Student: How does a binder grip a surface where greasy side chains sit among acids and arginines? The target is the organic solvent tolerance-like N-terminal domain-containing protein from a Planctomycetaceae bacterium.

Target sequence: MSRLNAFFMLAVLSIASSARGDDFIPAELAAARAGEKATIEMRVESSRLLADRAEPVCFLNSQKNYRDSRNFTVVIFSKALKKFAEHGIENPAEYYAEKNLRVTGEIGLRQGNPQMIVEYPGQIEVVKVDEAE

Starting binder, a 79-residue minibinder: SMIDEMIEFIRKDMKKSGASKEKIERRVELFKRYAKGEIKLSKSFRRFLDRIGAKMVRANPDYLKVFIAINQLAKLLNQ

The two are predicted to dock like this:
């Protein structure tokens, strides 16, 4: 019973969280928060734009190895890529590389891996690095 | 236990940040009371515990498996 009291703490983290923007979730914990609307804090450790296909897609990853179990992926599909271009961001994979981001949206799962599909540039904020991290 | 492991990370993090022994033990006591269901967390303390959780996962990804399992159980208990 006492060894499961940590579930009580994590249940509060998972259920009581609000998408108000002052509850930031570290990317390493995103998989534990699947199904929530939240703001994820991440550094873009790897990224790519798959432009040589009928429907381009951009991935921004919180880990250098996107297969790392701690990875969180921001996905930008072709329709949203047009909105980024209109906003002056022609290649989000290059623009966001190595930047610290706050990304607001729904935490989903794809084949067990946490991701967030971003539909417009306003969901992504570039922030300064906090040395206390 | 997971509680004991999280306490270890709290102590390590606060000691590295220069916190006094008295301040560290106060935070550990608050976490223990929360884990027993005796108190609710402030938003700032909750954010602190999220940072500790992230550091635990960075050190060992097996902690994430535990956090996922705990969240799944919590969802079932809230039905």
């Amino acid at each position: 019973m006492s060894r499961l009291n940590a579930f009580f703490m994590l249940a509060v983290l998972s259920i009581a969280s609000s998408a108000r923007g002052d509850d930031f979730i570290p990317a390493e914990l995103a998989a534990a928060r699947a199904g929530e609307k939240a703001t994820i804090e991440m550094r873009v450790e790897s990224s790519r734009l798959l432009a040589d296909r009928a429907e381009p897609v951009c991935f921004l990853n919180s880990q250098k190895n996107y297969r790392d179990s701690r990875n969180f992926t921001v996905v930008i599909f072709s329709k949203a890529l047009k909105k980024f271009a209109e906003h002056g961001i022609e290649n989000p994979a290059e623009y966001y590389a190595e930047k610290n981001l706050r990304v607001t949206g729904e935490i989903g799962l794809r084949q067990g891996n946490p991701q967030m599909i971003v539909e417009y540039p306003g969901q992504i904020e570039v922030v300064k690095v906090d040395e206390a991290e | 236990s997971m509680i004991d492991e999280m306490i270890e990370f709290i102590r390590k993090d606060m000691k590295k940040s220069g916190a006094s022994k008295e301040k560290i033990e106060r935070r550990v006591e608050l976490f223990k009371r929360y884990a027993k269901g005796e108190i609710k967390l402030s938003k700032s303390f909750r954010r602190f515990l999220d940072r500790i959780g992230a550091k635990m996962v960075r050190a060992n990804p097996d902690y994430l498996k535990v956090f996922i399992a705990i969240n799944q159980l919590a969802k079932l208990l809230n039905q």

Tutor: It has to cover nonpolar patches while leaving nearby charges a partner or access to water. All structures and binding effects here are computed, not measured, and may be mistaken.

Student: What happens to binding with Tyr34Met/Arg47His/Ile68Tyr in the starting binder?

Tutor: It likely drops sharply, and no reliable pose emerges. Tyr34 originally hydrogen-bonds to the backbone of target Met9, Arg47 pairs with target Glu41, and Ile68 rests on target Ala31 and Ala32. Any of these edits could be responsible.

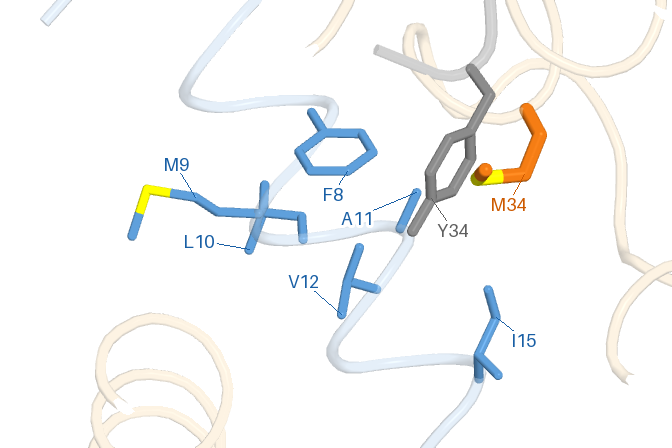
Tyr34Met near target Met9 and Val12, with the old side chain gray, the new one orange and target residues blue. Only one of the repeated predictions is pictured each time, with dashes for its possible hydrogen bonds; the description keeps to bonds found in a majority of the models.

Student: Should I expect Tyr34Phe/Val57Tyr/Ile70Asn to boost binding?

Tutor: No, expect a steep decline, with no dependable pose. Phenylalanine lacks Tyr34's hydroxyl, tyrosine may crowd target Glu28 and Arg70, and asparagine is a polar replacement for Ile70 against target Phe7 and Leu10.

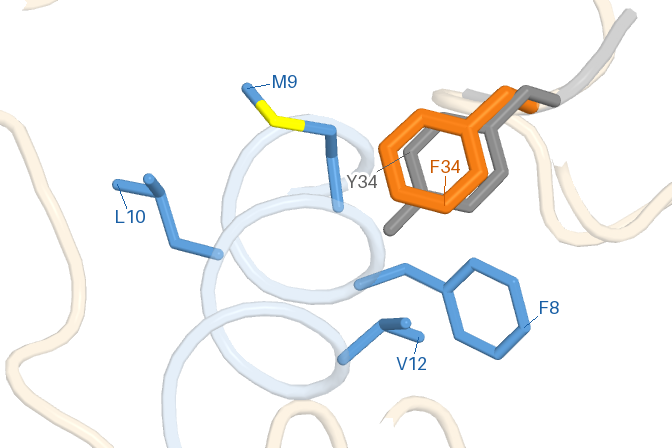
Tyr34Phe, laid onto the earlier pose, near target Met9 and Val12.

Student: Could Leu41Phe cost the binder some grip?

Tutor: No, the predicted grip stays about the same. Neither side chain at this loop position holds a steady target contact, though the pose shifts and binder Ala74 leaves target Ala11.

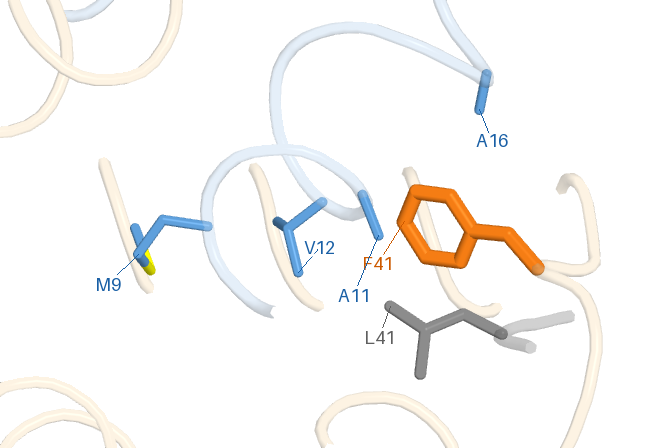
Leu41Phe with target Met9, Ala11, Val12 and Ala16.

Student: How does Met6Ala/Ala54Tyr/Ile68Met fare against the current lead?

Tutor: Far worse in the prediction, and its placement is uncertain. Met6 has no steady target contact, but Ala54 lies against target Pro26 and Glu28, where a ring may not fit. Ile68's packing could suffer too.

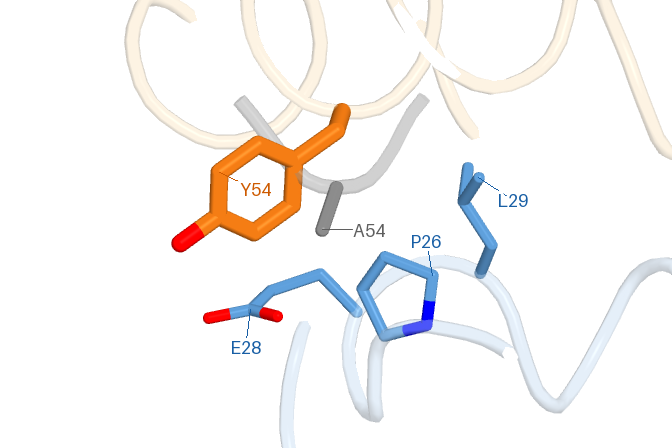
Ala54Tyr beside target Pro26, Glu28 and Leu29.

Student: Does Leu64Gly improve recognition?

Tutor: No, predicted recognition worsens, and the pose becomes unreliable. Glycine removes the side chain covering target Ala31 and may also loosen the binder's fourth helix.

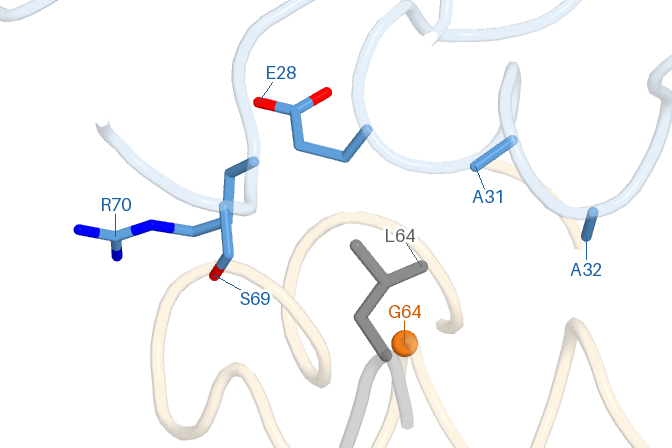
Leu64Gly near target Ala31, Ala32 and Arg70.

Student: Does Pro61Ala favour or disfavour binding?

Tutor: It favours predicted binding, so this mutant becomes the current lead. Alanine touches target Arg70 just as proline does, but the pose shifts. Binder Val57 gains a backbone hydrogen bond to that arginine and binder Arg46 packs on target Ser14, while binder Asp50 loses its salt bridge to target Arg33. Removing proline's rigid ring perhaps lets the fourth helix settle differently.

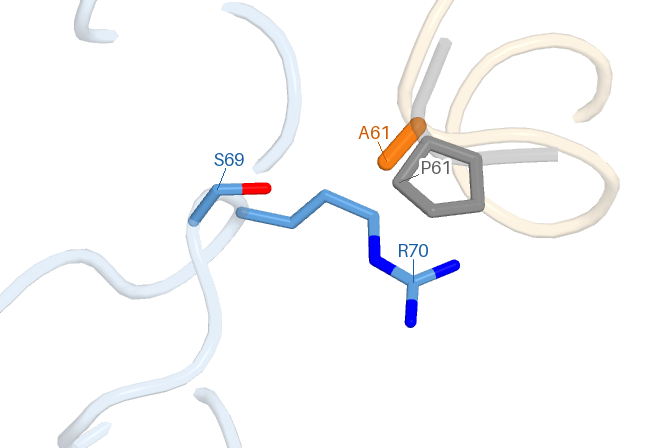
Pro61Ala beside target Ser69 and Arg70.

Student: What happens to binding with Leu49Tyr/Ala54Val/Asn71Asp?

Tutor: It likely falls a long way. Tyr49 loses leucine's faint touch on target Val12, and Val54 meets target Pro26 and Leu29 instead of Pro26 and Glu28. Asp71 trades a hydrogen bond to the backbone of target Ala32 for a salt bridge with target Arg33. In the shifted pose, binder Arg46 also nears that arginine, and binder Arg47 loses target Glu41. A new salt bridge does not guarantee a gain.

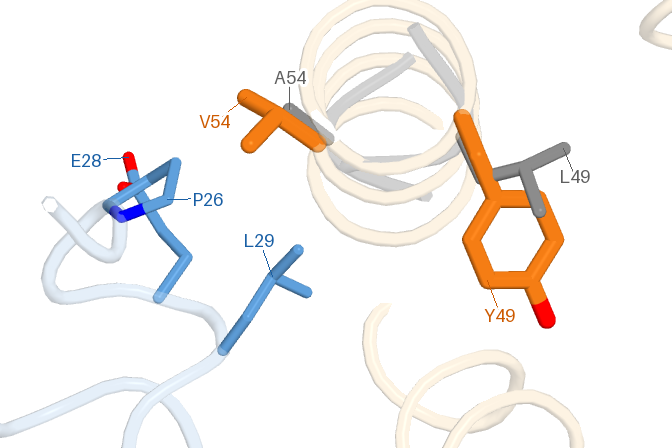
Ala54Val and Leu49Tyr, with the old binder laid onto the new pose, and target Pro26, Glu28 and Leu29.

Student: Should I expect a boost from Phe31His?

Tutor: No, expect little change. In the current lead, Phe31 only grazes target Val12, so histidine's lack of steady contact probably costs little.

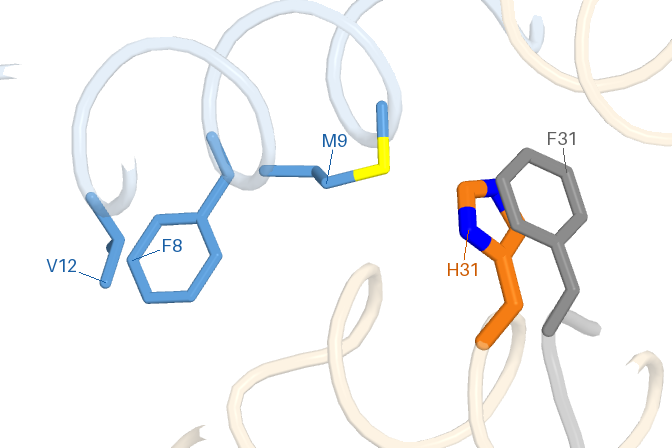
Phe31His near target Phe8, Met9 and Val12.

Student: Could Met6Phe/Ala35Phe/Leu41Phe weaken the grip?

Tutor: Yes, the modelled grip loosens. Position 6 loses a faint contact with target Val12, position 35 brushes target Met9 instead of Phe8, and position 41 still has no steady partner. The rings add bulk without firm target packing, though these contacts don't really explain the decline.

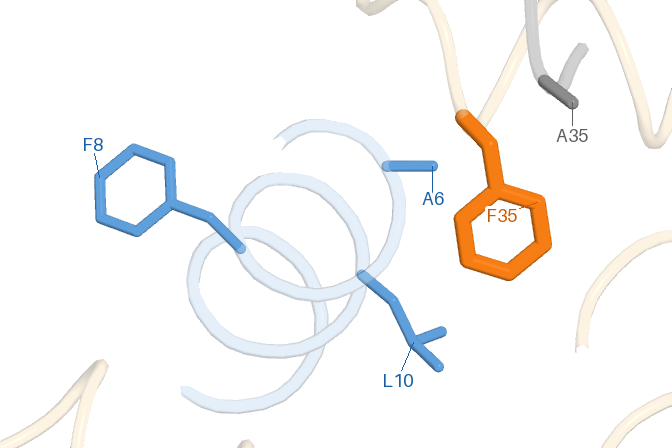
Ala35Phe near target Ala6, Phe8 and Leu10.

Student: How does Ala54Lys compare with the current lead?

Tutor: It is predicted to fare far worse, with no trustworthy pose. Target Glu28 might seem to invite a positive charge, but alanine sits close against it and target Pro26. Space is probably limiting, which would also fit the mutants containing tyrosine or valine here.

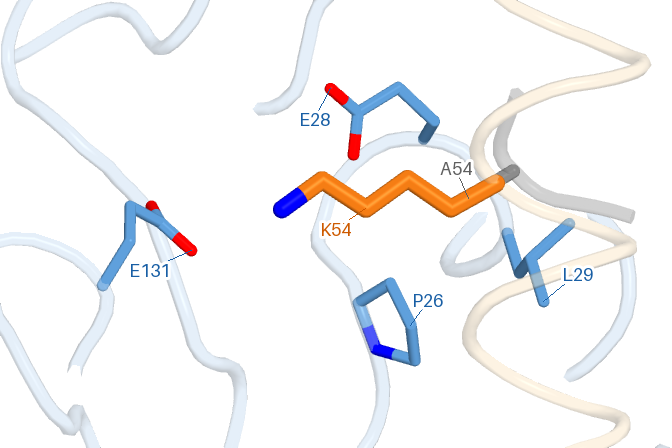
Ala54Lys near target Pro26, Glu28 and Leu29.

Student: Does Arg58Lys improve recognition?

Tutor: No, predicted recognition is essentially unaffected. Lysine keeps the packing and salt bridge with target Glu28, plus the backbone hydrogen bond to target Arg70. Either long, positive side chain seems to serve.

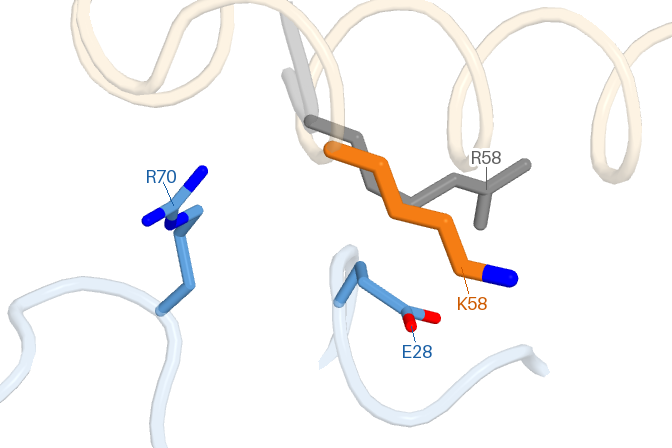
Arg58Lys with target Glu28 and Arg70.

Student: Which way does Arg46Tyr push binding?

Tutor: It disfavours binding in the model. Arginine packs against and hydrogen-bonds to target Ser14, whereas tyrosine only leans on target Ile15. A flexible, charged side chain may suit this spot better than a ring.

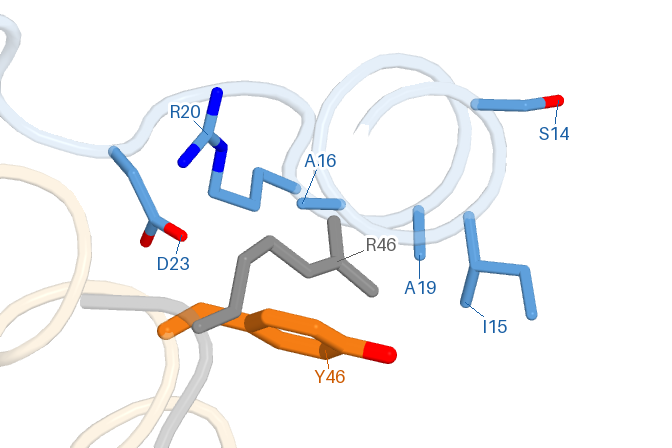
Arg46Tyr near target Ser14, Ile15, Arg20 and Asp23.

Student: What happens to binding with Arg47Tyr/Leu64Thr/Leu73Glu?

Tutor: It likely plunges, leaving no credible pose. Tyrosine cannot keep Arg47's salt bridge to target Glu41, threonine offers less cover for target Ala31 and Arg70, and glutamate puts charge near target Leu10. Their separate costs are unknown.

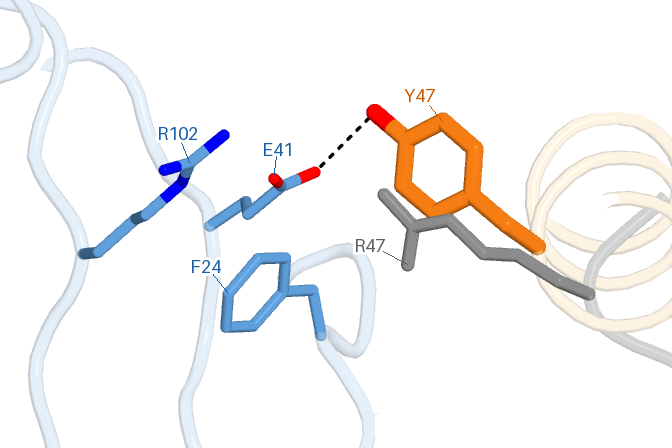
Arg47Tyr with target Phe24, Glu41 and Arg102.

Student: Should I expect Phe31Lys/Asn71Ile/Ala74Leu to boost binding?

Tutor: No, a large decline is likely, and the pose is unresolved. Isoleucine lacks the amide Asn71 offers the backbone of target Ala32. Leu74 may crowd target Leu10, and Lys31 brings charge near target Val12.

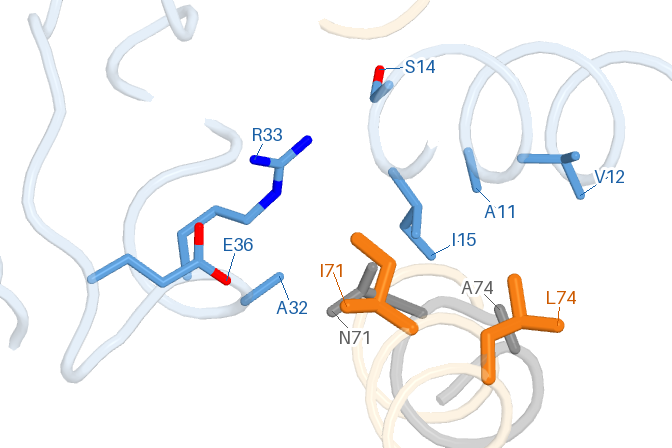
Asn71Ile and Ala74Leu near target Ala11, Ser14, Ala32 and Arg33.

Student: Could Phe31Gly/Ala35Gly/Ile68Leu cost some grip?

Tutor: Yes, the predicted grip slackens. Leu68 still covers target Ala31 and Ala32, while both glycines merely skim the region around target Phe8 and may destabilise the binder's second helix. As the pose shifts, binder Leu64 leaves target Ala31, and binder Lys75 loses its hydrogen bond to the backbone of target Ala34.

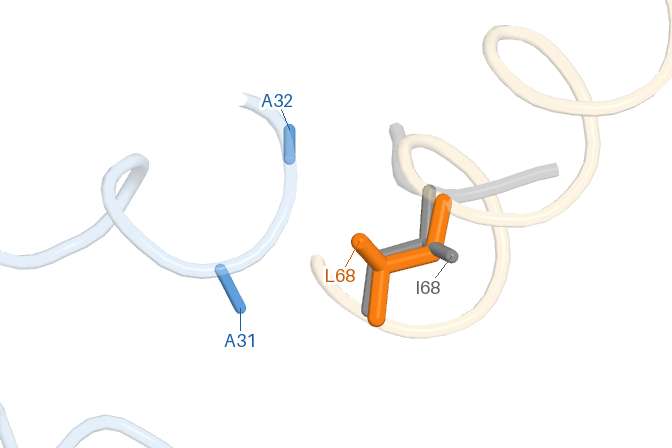
Ile68Leu beside target Ala31 and Ala32.

Student: How does Val57Lys/Leu64Thr/Asn71Glu fare?

Tutor: Much worse by prediction, without a convincing pose. Lysine puts positive charge near target Arg70, threonine shrinks a nonpolar contact, and glutamate cannot donate asparagine's hydrogen bond. Every Asn71 replacement so far accompanies a large decline, but always alongside other edits.

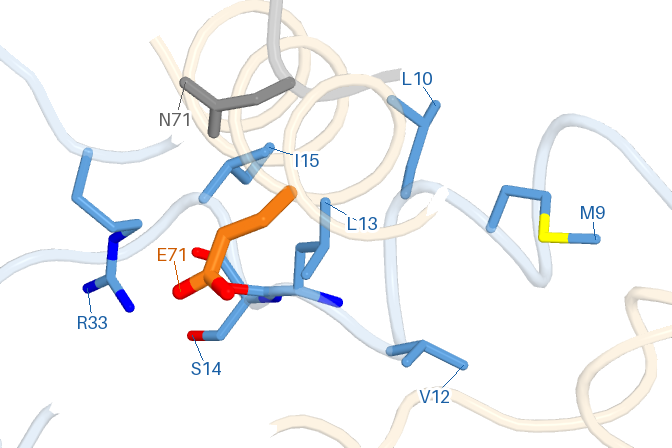
Asn71Glu, laid onto the earlier pose, near target Leu13, Ser14 and Arg33.

Student: Does Asp50Tyr improve recognition?

Tutor: Yes, predicted recognition improves, and this becomes the current lead. Aspartate lies against nonpolar target Pro26 and Leu29 without a salt bridge. Tyrosine packs on target Asp23, Ile25 and Pro26 and hydrogen-bonds to target Asp23 and Arg33, so a ring with a polar tip seems to suit this mixed patch. The pose shifts, and binder Arg46 leaves target Ser14 to pair with Asp23, despite approaching the target's like-charged Arg20.

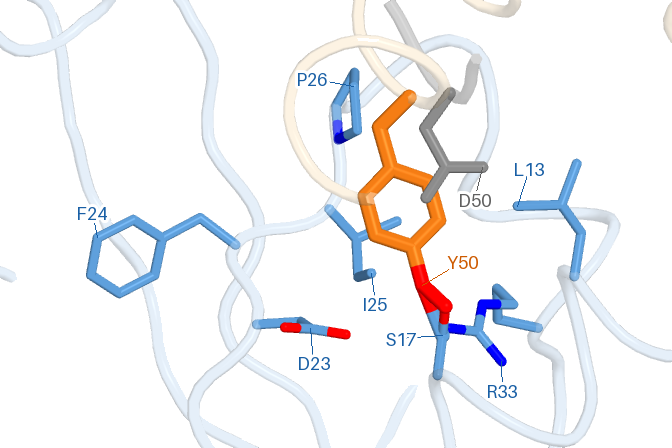
Asp50Tyr among target Asp23, Ile25, Pro26 and Arg33.

Student: Does Leu41Phe/Phe45Glu/Leu76Lys favour or disfavour binding?

Tutor: It favours computed binding, and all three edits are kept. None of these positions steadily touches the target before or after, so direct contacts don't explain the gain. The pose moves: binder Arg47 leaves both target Glu41 and the like-charged Arg102, and binder Ala54 leaves target Glu28. Replacing two greasy side chains with charged ones may help the binder's fold, but no single edit can take credit.

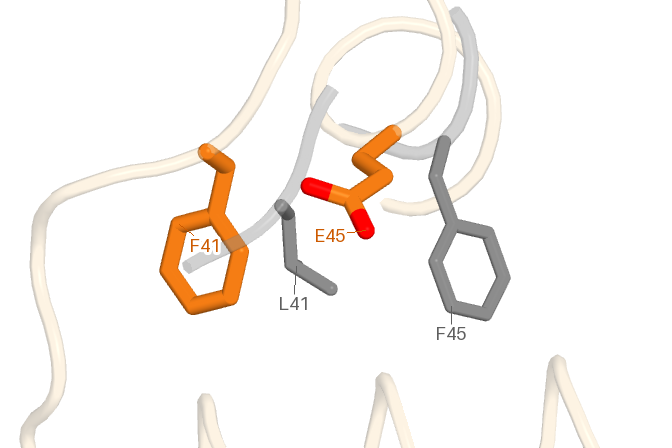
Leu41Phe and Phe45Glu, with the old binder laid onto the new pose and no target residue close enough to draw.

Student: Which design is best overall?

Tutor: That last mutant, carrying Leu41Phe/Phe45Glu/Asp50Tyr/Pro61Ala/Leu76Lys. It is predicted to bind far better than the start, with a confidently modelled interface.

Final binder: SMIDEMIEFIRKDMKKSGASKEKIERRVELFKRYAKGEIKFSKSERRFLYRIGAKMVRANADYLKVFIAINQLAKKLNQ

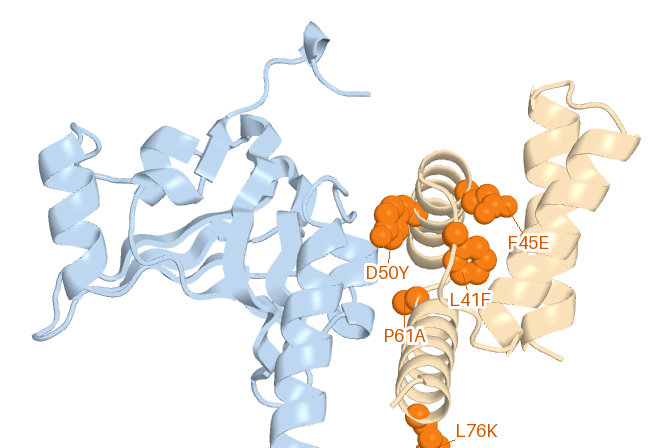
The final complex, with the target pale blue, the binder pale orange and side chains that differ from the start as orange spheres.

Student: So what does this target want from a binder?

Tutor: The predictions favour an interface carried by the third and fourth helices. Along the third, they favour positive Lys43 and Arg46 opposite target Asp22 and Asp23, arginine or lysine at 58 for target Glu28, tyrosine at 50 over target Asp23, Ile25 and Pro26, and small Ala54 against that proline. Val57 and Ala61 flank target Arg70.

Along the fourth, nonpolar Leu64, Phe67 and Ile68 cover target Leu29, Ala31 and Ala32. Asn71 hydrogen-bonds to the backbone of target Ala32, and Lys75 pairs with target Glu36, though none of the mutants isolates these two.

The predictions argue against lysine and probably other bulky residues at 54, glycine at 64, tyrosine at 46 and a return to proline at 61. More tentatively, they discourage replacing Asn71 or placing several glycines in a helix.